# Reading a nanobody interface on an NTF2-related export protein

An arginine on a surface helix is the most distinctive residue of this site. Long, positively charged and partly greasy along its stem, it draws two acids, an aromatic ring and a tyrosine from the binder we start with. The target is an NTF2-related export protein from Tylenchoidea, and the binder is a nanobody. Structures and effects alike come from a structure prediction model's view of the interface; none of it is measured.

Target sequence: MSSSISSKVKLDQEVCADADKLVRLYTELADLRRNKIINLYSSNGPQLIWNGNCYSGLTEIGSFWDNLPSTQHEVICLDAHRIDPTSDDMSIVVLSMGKVTIGGLTHAYNQSLVLILEDGTYKVKSDTYRLMD

Starting nanobody: QVQLVESGGGSVQAGGSLRLSCAASGVSLKIGLMGWFRQAPGKQREFVAAISIDFDAIYYADSVKGRFTITRDNAKNTMYLQMDSLKPEDTAVYYCNARIEIRGGVYRNYWGQGTQVTVSS

Predicted complex (target, then binder):
């Protein structure tokens, strides 16, 4: 009982650490090295939904980021868990919330990510991002 | 409380050099990123250079690459921007920026007050 509870807490902490690292890199690239953010996305059919607009695959997602004005992110909340902790599927769901400044105007935002393990590295398979004016 | 203090600004002739410093102070700082932005009168604030501690990377804006060098003194939580071959177009207020983790998964952006750099022809 206590061993099982301790193991679950440790796994949850590792999942949150992995999610935090990915989100930190995401915001760093989006804000400071925009031409590299596409490298965070899966090579296998990634999707971005930005304020309800869908962009599918690396070419469309890359073009979206290239045309978005400069951003400055501040993450305020982050939660994460494995999609199915009882299976071999290492995929993670991340909920991230914070503030983003775009073109001098600051918005609250919500973001949901599905991360998949691809060649030993977590990649973004699904990215749902919404400004909460 | 976290404070960022810039120093080293001033006036210099074109072709000259200046070195900016930014010191971060506070209790138990976990700095993930430190960098510089600048804003000239009538223009939007623009990125200049940054050091990512989290990812061991250095970033430069294209307009300063090869002329500016950013370095960090880990022992002092201090960042330096060496600015060589200065041009009048580099005239701006330079702001220090740091991303500091305040608790797991949460970080805040902190800004300094700015230091003026003036480059005359």
């Amino acid at each position: 009982m206590s061993s099982s509870i301790s193991s679950k807490v440790k796994l949850d902490q590792e999942v949150c650490a992995d999610a935090d690292k990915l989100v930190r890199l995401y915001t760093e690239l989006a804000d400071l090295r925009r031409n590299k953010i596409i490298n965070l996305y899966s090579s296998n059919g990634p999707q971005l939904i930005w304020n309800g607009n869908c962009y599918s695959g690396l070419t469309e997602i890359g073009s979206f980021w290239d045309n978005l004005p400069s951003t400055q992110h501040e993450v305020i909340c982050l939660d994460a868990h494995r999609i199915d902790p009882t299976s071999d599927d290492m995929s993670i769901v991340v909920l991230s919330m914070g503030k983003v400044t775009i073109g001098g105007l600051t918005h609250a935002y919500n973001q949901s990510l599905v991360l998949i393990l691809e060649d030993g590295t977590y990649k973004v398979k699904s990215d749902t991002y919404r400004l909460m004016d | 409380q976290v404070q960022l203090v810039e120093s080293g600004g001033g006036s210099v002739q074109a072709g000259g050099s200046l070195r900016l410093s930014c010191a971060a102070s506070g209790v138990s700082l976990k700095i993930g990123l430190m960098g510089w932005f600048r804003q000239a009168p009538g223009k939007q604030r623009e990125f200049v250079a940054a050091i990512s501690i989290d990812f061991d990377a250095i970033y430069y804006a294209d307009s300063v690459k090869g002329r500016f060098t950013i370095t960090r003194d880990n022992a002092k939580n201090t960042m330096y921007l060496q600015m060589d071959s200065l041009k009048p177009e580099d005239t701006a207020v330079y702001y220090c920026n740091a991303r500091i983790e305040i608790r797991g998964g949460v970080y805040r952006n902190y800004w300094g007050q700015g230091t003026q750099v003036t480059v005359s022809s």

Residues are numbered sequentially along each chain. That arginine is the target's R24. Around it on the helices sit D20, K21, L25, E28 and D31, and beside them runs a strand, H73 to L78. The binder's CDR2 covers the helix with S52, D54, F55 and Y59, while its CDR3, roughly R99 to N109, reaches the strand.

1. The first design carries D54T + Y59G, both in CDR2. D54 forms a salt bridge with the target's R24, and Y59 hydrogen-bonds to E28 while resting against E28, L32 and R33. With D54T + Y59G in place, the binder appears to underperform the parent by a wide margin, as the model predicts it. No settled arrangement emerges, so there are no new contacts to read. A likely reason is that threonine has no charge to offer R24 and glycine has no side chain to offer E28, though the pair can't be separated.

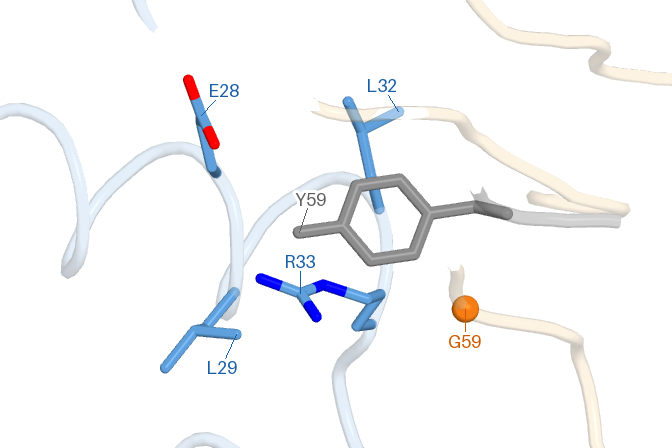
Close-up of Y59G near the target's E28, L29, L32 and R33, with the old side chain in gray, the new one in orange and the target's residues in blue. Dashes in these pictures mark polar contacts in a single prediction; some don't hold up in repeat predictions, and the text doesn't count them.

2. Next comes S52K + F55L, again in CDR2. S52 hydrogen-bonds to the target's E28, and F55 lies against K21, R24, L25 and E28. The S52K + F55L variant is predicted to be a far weaker binder than the parent. Again the model finds no dependable placement. On charge alone, a lysine should like E28, so charge doesn't explain the result. Perhaps the lysine is simply too large for serine's place, or the lost aromatic ring matters; this design can't say which.

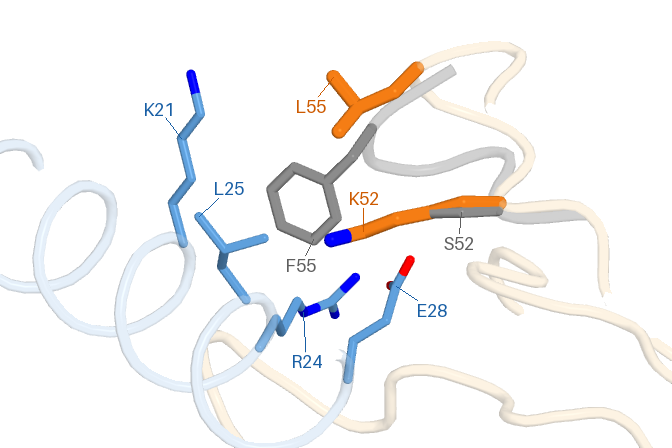
Close-up of S52K + F55L, laid onto the earlier design's pose, with the target's K21, R24, L25 and E28.

3. Now a change is made in CDR3: V106A + R108I. V106 sits against the target's I76 on the strand, and R108 makes only slight contact with E74. The predicted outcome for binding is an improvement, so this design becomes the parent. A106 still rests on I76, and I108 now lies against E74. Nearby, the backbones of G104 and G105 pick up hydrogen bonds to R24 and D20, and the side chain of Y107 gains one to the backbone of H73. Those extra hydrogen bonds may account for the gain, but which change brings them is open.

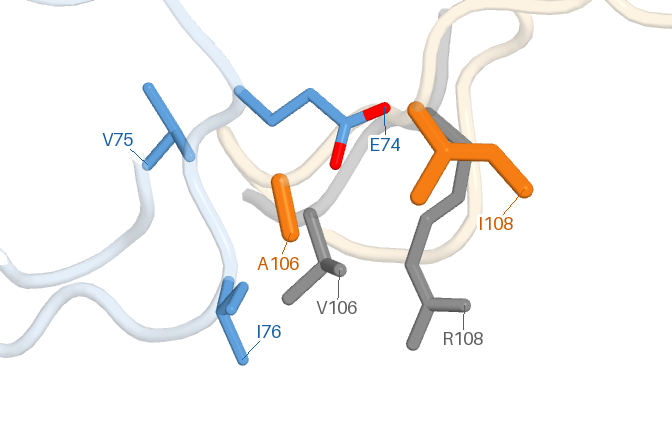
Close-up of V106A + R108I beside the target's E74, V75 and I76.

4. L33V + I108R pairs a CDR1 change with one that puts the original arginine back at 108. In the parent, L33 touches the target's E28 and L32, while I108 lies against E74. As long as L33V + I108R is included, the binder is expected to outbind the parent, and it takes over as parent. V33 keeps only a light touch on E28 and L32. R108 does much more: a salt bridge with E74, contact with E74 and I76, and a side-chain hydrogen bond to the backbone of V75. A positive side chain beside a negative one is the plausible reason, with the caveat that L33V came along.

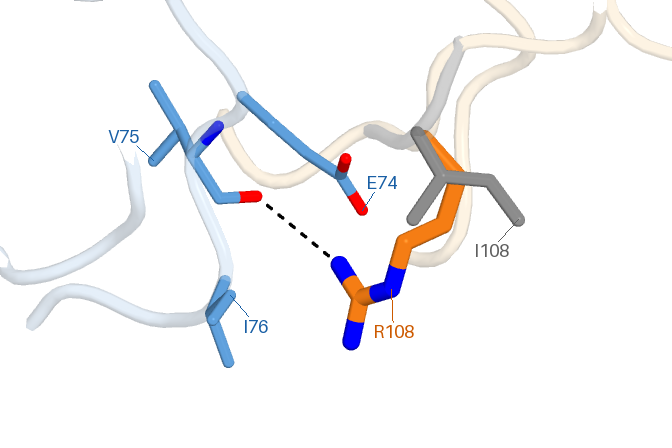
Close-up of I108R with the target's E74, V75 and I76.

5. R108Y + N109Y puts two tyrosines side by side at the end of CDR3. R108 holds the E74 salt bridge just described, and N109 hydrogen-bonds to the target's Q72 and to the backbone of H73. With R108Y + N109Y in place, the binder appears, in the prediction, to fall far behind the parent, which stays. Y108 only grazes E74 and I76. Y109 does cover Q72, H73 and E74, and its backbone bonds to E74, but the hydrogen bonds from G104 to R24 and from Y107 to H73 disappear. Tyrosine carries no positive charge for E74, which probably hurts.

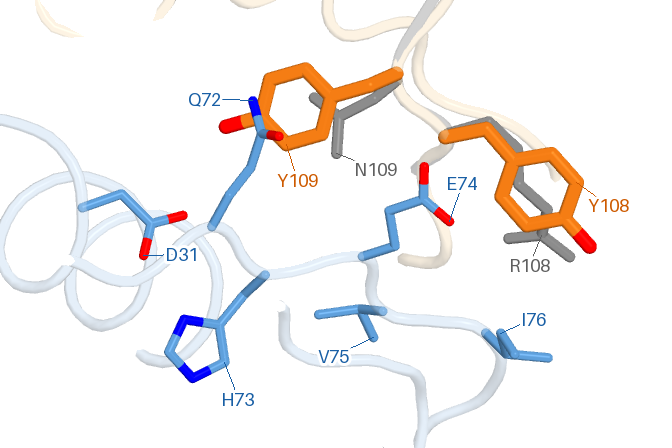
Close-up of R108Y + N109Y with the target's D31, Q72, H73, E74, V75 and I76.

6. Y59K + R108H changes one residue in CDR2 and one in CDR3. Y59 bonds to the target's E28 and covers E28, L32 and R33; R108 has its salt bridge with E74. The Y59K + R108H variant is modelled as a much weaker binder than the parent, which is kept. K59 is left with a faint contact to L32, and H108 rests on E74 without the salt bridge. The G104 hydrogen bond to R24 also goes. Lysine lacks tyrosine's broad ring, which may be why so much of the contact around E28 and R33 is lost.

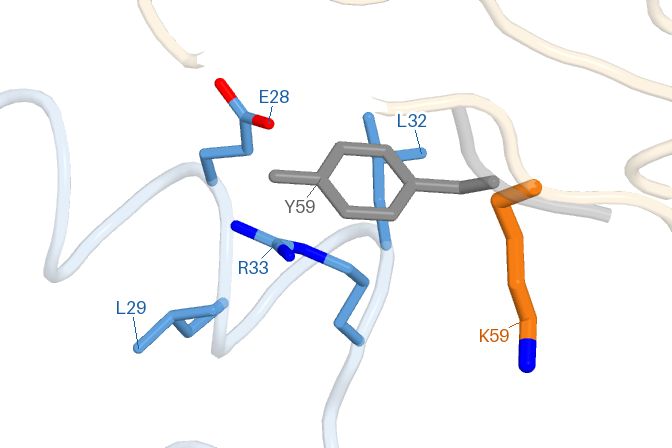
Close-up of Y59K with the target's E28, L29, L32 and R33.

7. L29N + G32L falls in CDR1, where neither L29 nor G32 has a steady contact with the target. For L29N + G32L, the computed outcome for binding is an improvement, and the design becomes the parent. N29 still touches nothing steadily, but the binder's new L32 settles against the target's R24, and D54 now lies against R24 as well. In exchange, R99 loses a hydrogen bond to T27 and E101 its salt bridge with R24. Leucine offers a greasy surface that glycine lacks, and this may suit the stem of R24; the part played by N29 is unclear.

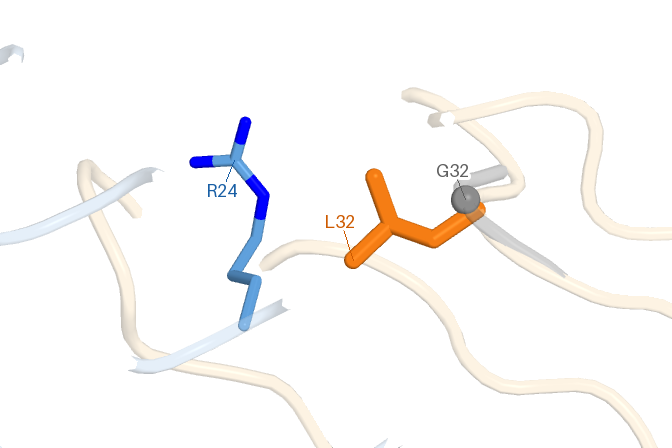
Close-up of G32L beside the target's R24.

8. A106V + Y107K returns valine to 106 and swaps a busy tyrosine. A106 touches the target's I76. Y107 hydrogen-bonds to T27 and to the backbone of H73, lies against H73, E74 and V75, and pairs backbone to backbone with V75. As long as A106V + Y107K is included, the binder is predicted to track the parent closely, so the parent stays. V106 still sits on I76. K107 keeps the backbone pairing, touches R24 and V75, and forms a salt bridge with D20. That new charge pair perhaps makes up for the tyrosine's lost contacts.

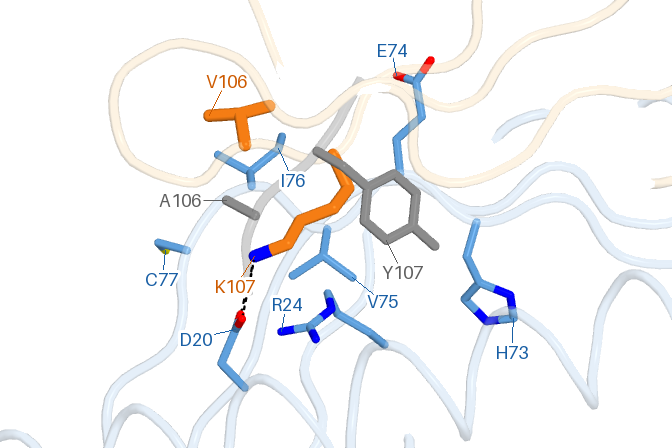
Close-up of A106V + Y107K with the target's D20, R24, H73, E74, V75, I76 and C77.

9. S52K + R99F brings the lysine back to CDR2 with a new partner in CDR3. S52 hydrogen-bonds to the target's E28, and R99 makes a salt bridge with D31. With S52K + R99F in place, the binder appears far poorer than the parent by prediction, and the parent stays. The model again settles on no arrangement. Phenylalanine can't answer the charge of D31, a probable cost, while S52K has now failed to give a clear placement with two different partners.

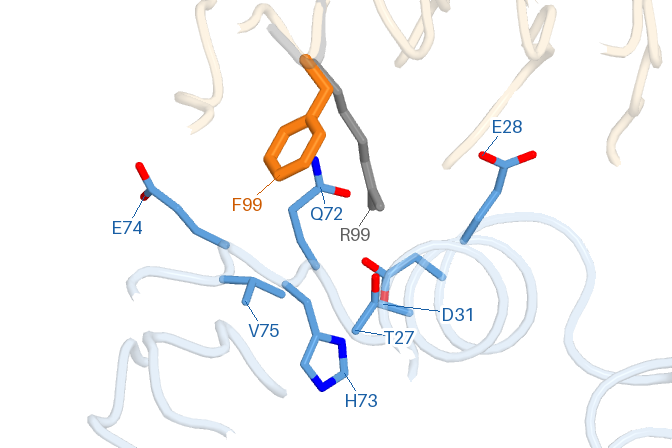
Close-up of R99F, laid onto the earlier design's pose, with the target's T27, E28, D31, Q72, H73, E74 and V75.

10. F55Y + G105R adds a hydroxyl in CDR2 and a long side chain in CDR3. F55 covers the target's K21, R24, L25 and E28, and the backbone of G105 hydrogen-bonds to D20. The F55Y + G105R variant is predicted to be a much weaker binder than the parent, which stays. Yet Y55 gains hydrogen bonds to the backbones of K21 and L25, and still lies against R24, L25 and E28. R105 rests on D20, but the backbone hydrogen bond there is gone. The contacts alone don't explain so large a drop; the bulk at 105 is one suspect.

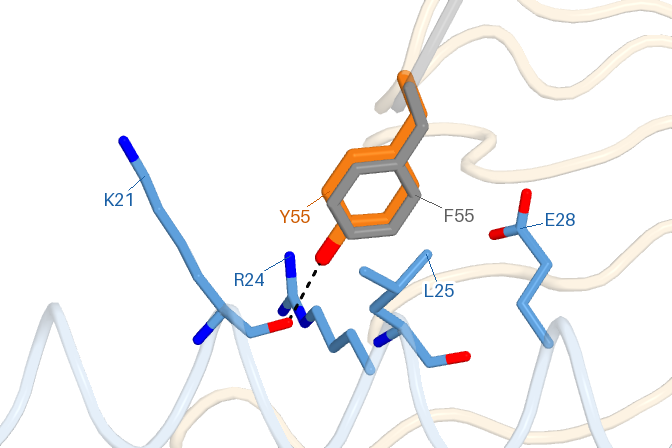
Close-up of F55Y with the target's K21, R24, L25 and E28.

11. Y59F + G105H is a gentler pair: Y59F removes just a hydroxyl. Y59 bonds to the target's E28 and covers E28, L32 and R33, while the backbone of G105 bonds to D20. For Y59F + G105H, the expected outcome for binding is a decline, and the parent stays. F59 keeps L32 and R33 but loses E28 altogether. H105 touches D20 and L78 and hydrogen-bonds to the backbone of L78. Without its hydroxyl, the ring can't hydrogen-bond to E28, a fair reason for some of the loss.

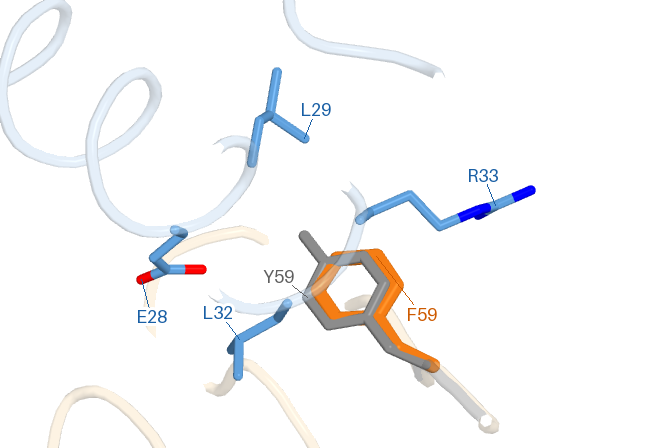
Close-up of Y59F with the target's E28, L29, L32 and R33.

12. S52N + Y59M changes both CDR2 residues that hydrogen-bond to the target's E28; Y59 also covers L32 and R33. As long as S52N + Y59M is included, the binder is predicted to underperform the parent badly, and the parent stays. N52 keeps the hydrogen bond and adds contact with E28. M59 still covers E28, L32 and R33, but without a hydrogen bond. D54 also loses its salt bridge with R24, though E101 gains one. Methionine has no hydroxyl, which likely costs something at E28.

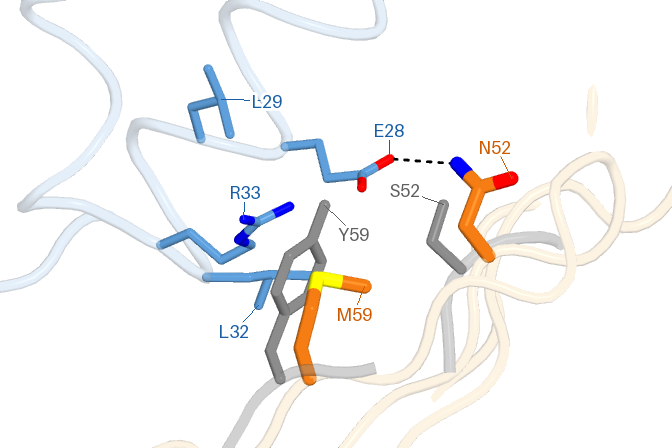
Close-up of S52N + Y59M with the target's E28, L29, L32 and R33.

13. L32F + N109D works at both ends of the interface. The binder's L32 rests on the target's R24; N109 hydrogen-bonds to Q72 and to the backbone of H73. With L32F + N109D in place, the binder appears to match the parent in the prediction, and the parent stays. F32 still rests on R24. D109 keeps Q72 and gains a backbone hydrogen bond to E74, but loses the bond to H73 and brings a negative charge close to E74. Gains and losses may roughly cancel.

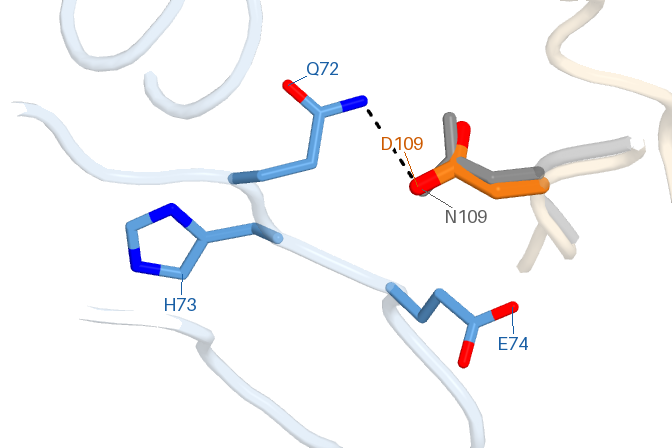
Close-up of N109D with the target's Q72, H73 and E74.

14. S52T + G104T makes two small residues slightly larger. S52 hydrogen-bonds to the target's E28, and the backbone of G104 to R24. The S52T + G104T variant is computed to be a far weaker binder than the parent, which stays. T52 has only a glancing contact with E28, and T104 has none that lasts. Threonine keeps serine's hydroxyl, so the added bulk is the likelier culprit, at either position or both.

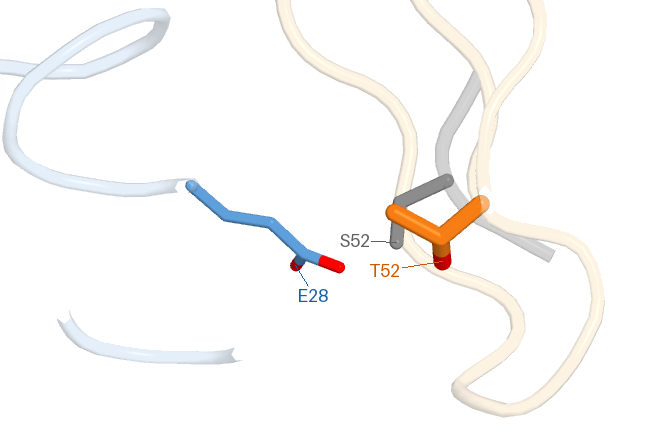
Close-up of S52T beside the target's E28.

15. F55L + G105R revisits two positions together. F55 covers the target's K21, R24, L25 and E28, and the backbone of G105 bonds to D20. For F55L + G105R, the predicted outcome for binding is a steep decline, and the parent stays. L55 still reaches K21, L25 and E28, but not R24. R105 lies against C16, D20 and L78, without the backbone hydrogen bond. Leucine lacks the flat ring that covers R24, a possible cause alongside the bulk at 105.

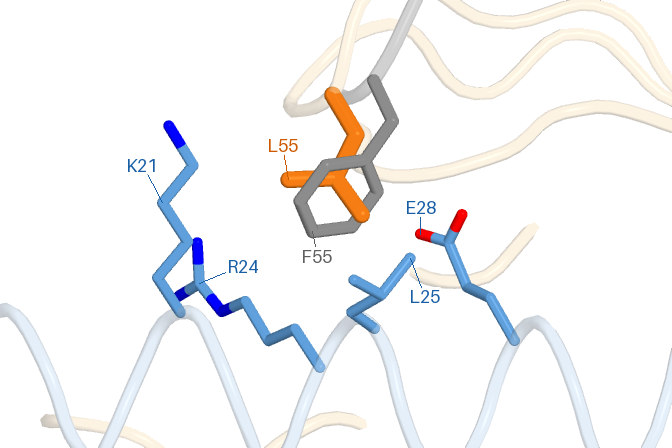
Close-up of F55L with the target's K21, R24, L25 and E28.

So the best design overall is the one from paragraph 7. Against the starting nanobody it carries L29N + G32L + L33V + V106A, with R108 back as it began, and it is predicted to bind far better.

Final nanobody: QVQLVESGGGSVQAGGSLRLSCAASGVSNKILVMGWFRQAPGKQREFVAAISIDFDAIYYADSVKGRFTITRDNAKNTMYLQMDSLKPEDTAVYYCNARIEIRGGAYRNYWGQGTQVTVSS

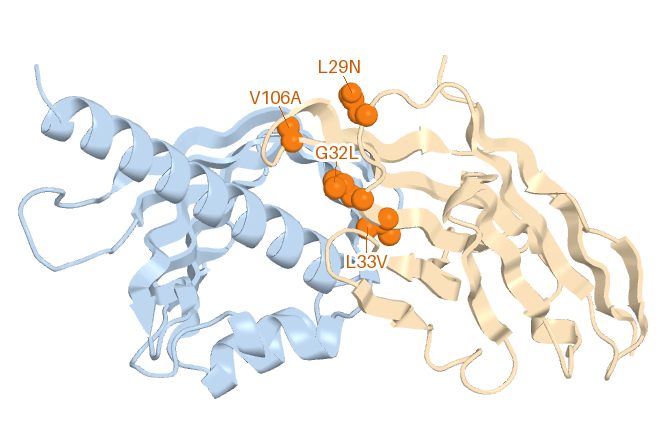
The whole final complex, with the target in pale blue, the binder in pale orange and the side chains that differ from the start as orange spheres.

What does this target want from a binder? On the helix, the predictions favor a small serine at 52 and a tyrosine at 59, both hydrogen-bonding to E28. Every replacement tried at either position lowers the prediction, always with a partner change. At 55 they favor phenylalanine: neither leucine nor tyrosine holds up, though never tested alone. An acid at 54 suits R24, and a basic residue at 99 suits D31, each on the evidence of one paired swap. At 32, a greasy side chain against R24 looks welcome, leucine or phenylalanine.

On the strand, a small greasy residue at 106, alanine or valine, serves I76. Arginine at 108 is the best-supported partner for E74, though isoleucine also appears in an improved design. Position 107 seems more forgiving, since lysine can stand in for tyrosine, and 109 may accept aspartate but not, it seems, tyrosine. What to avoid is bulk where the loop is glycine: side chains at 104 or 105 accompany a loss each time. Avoid, too, giving up a charge partner or the E28 hydrogen bonds for mere surface contact. Since nearly all these changes came in pairs, testing them singly is the natural next step.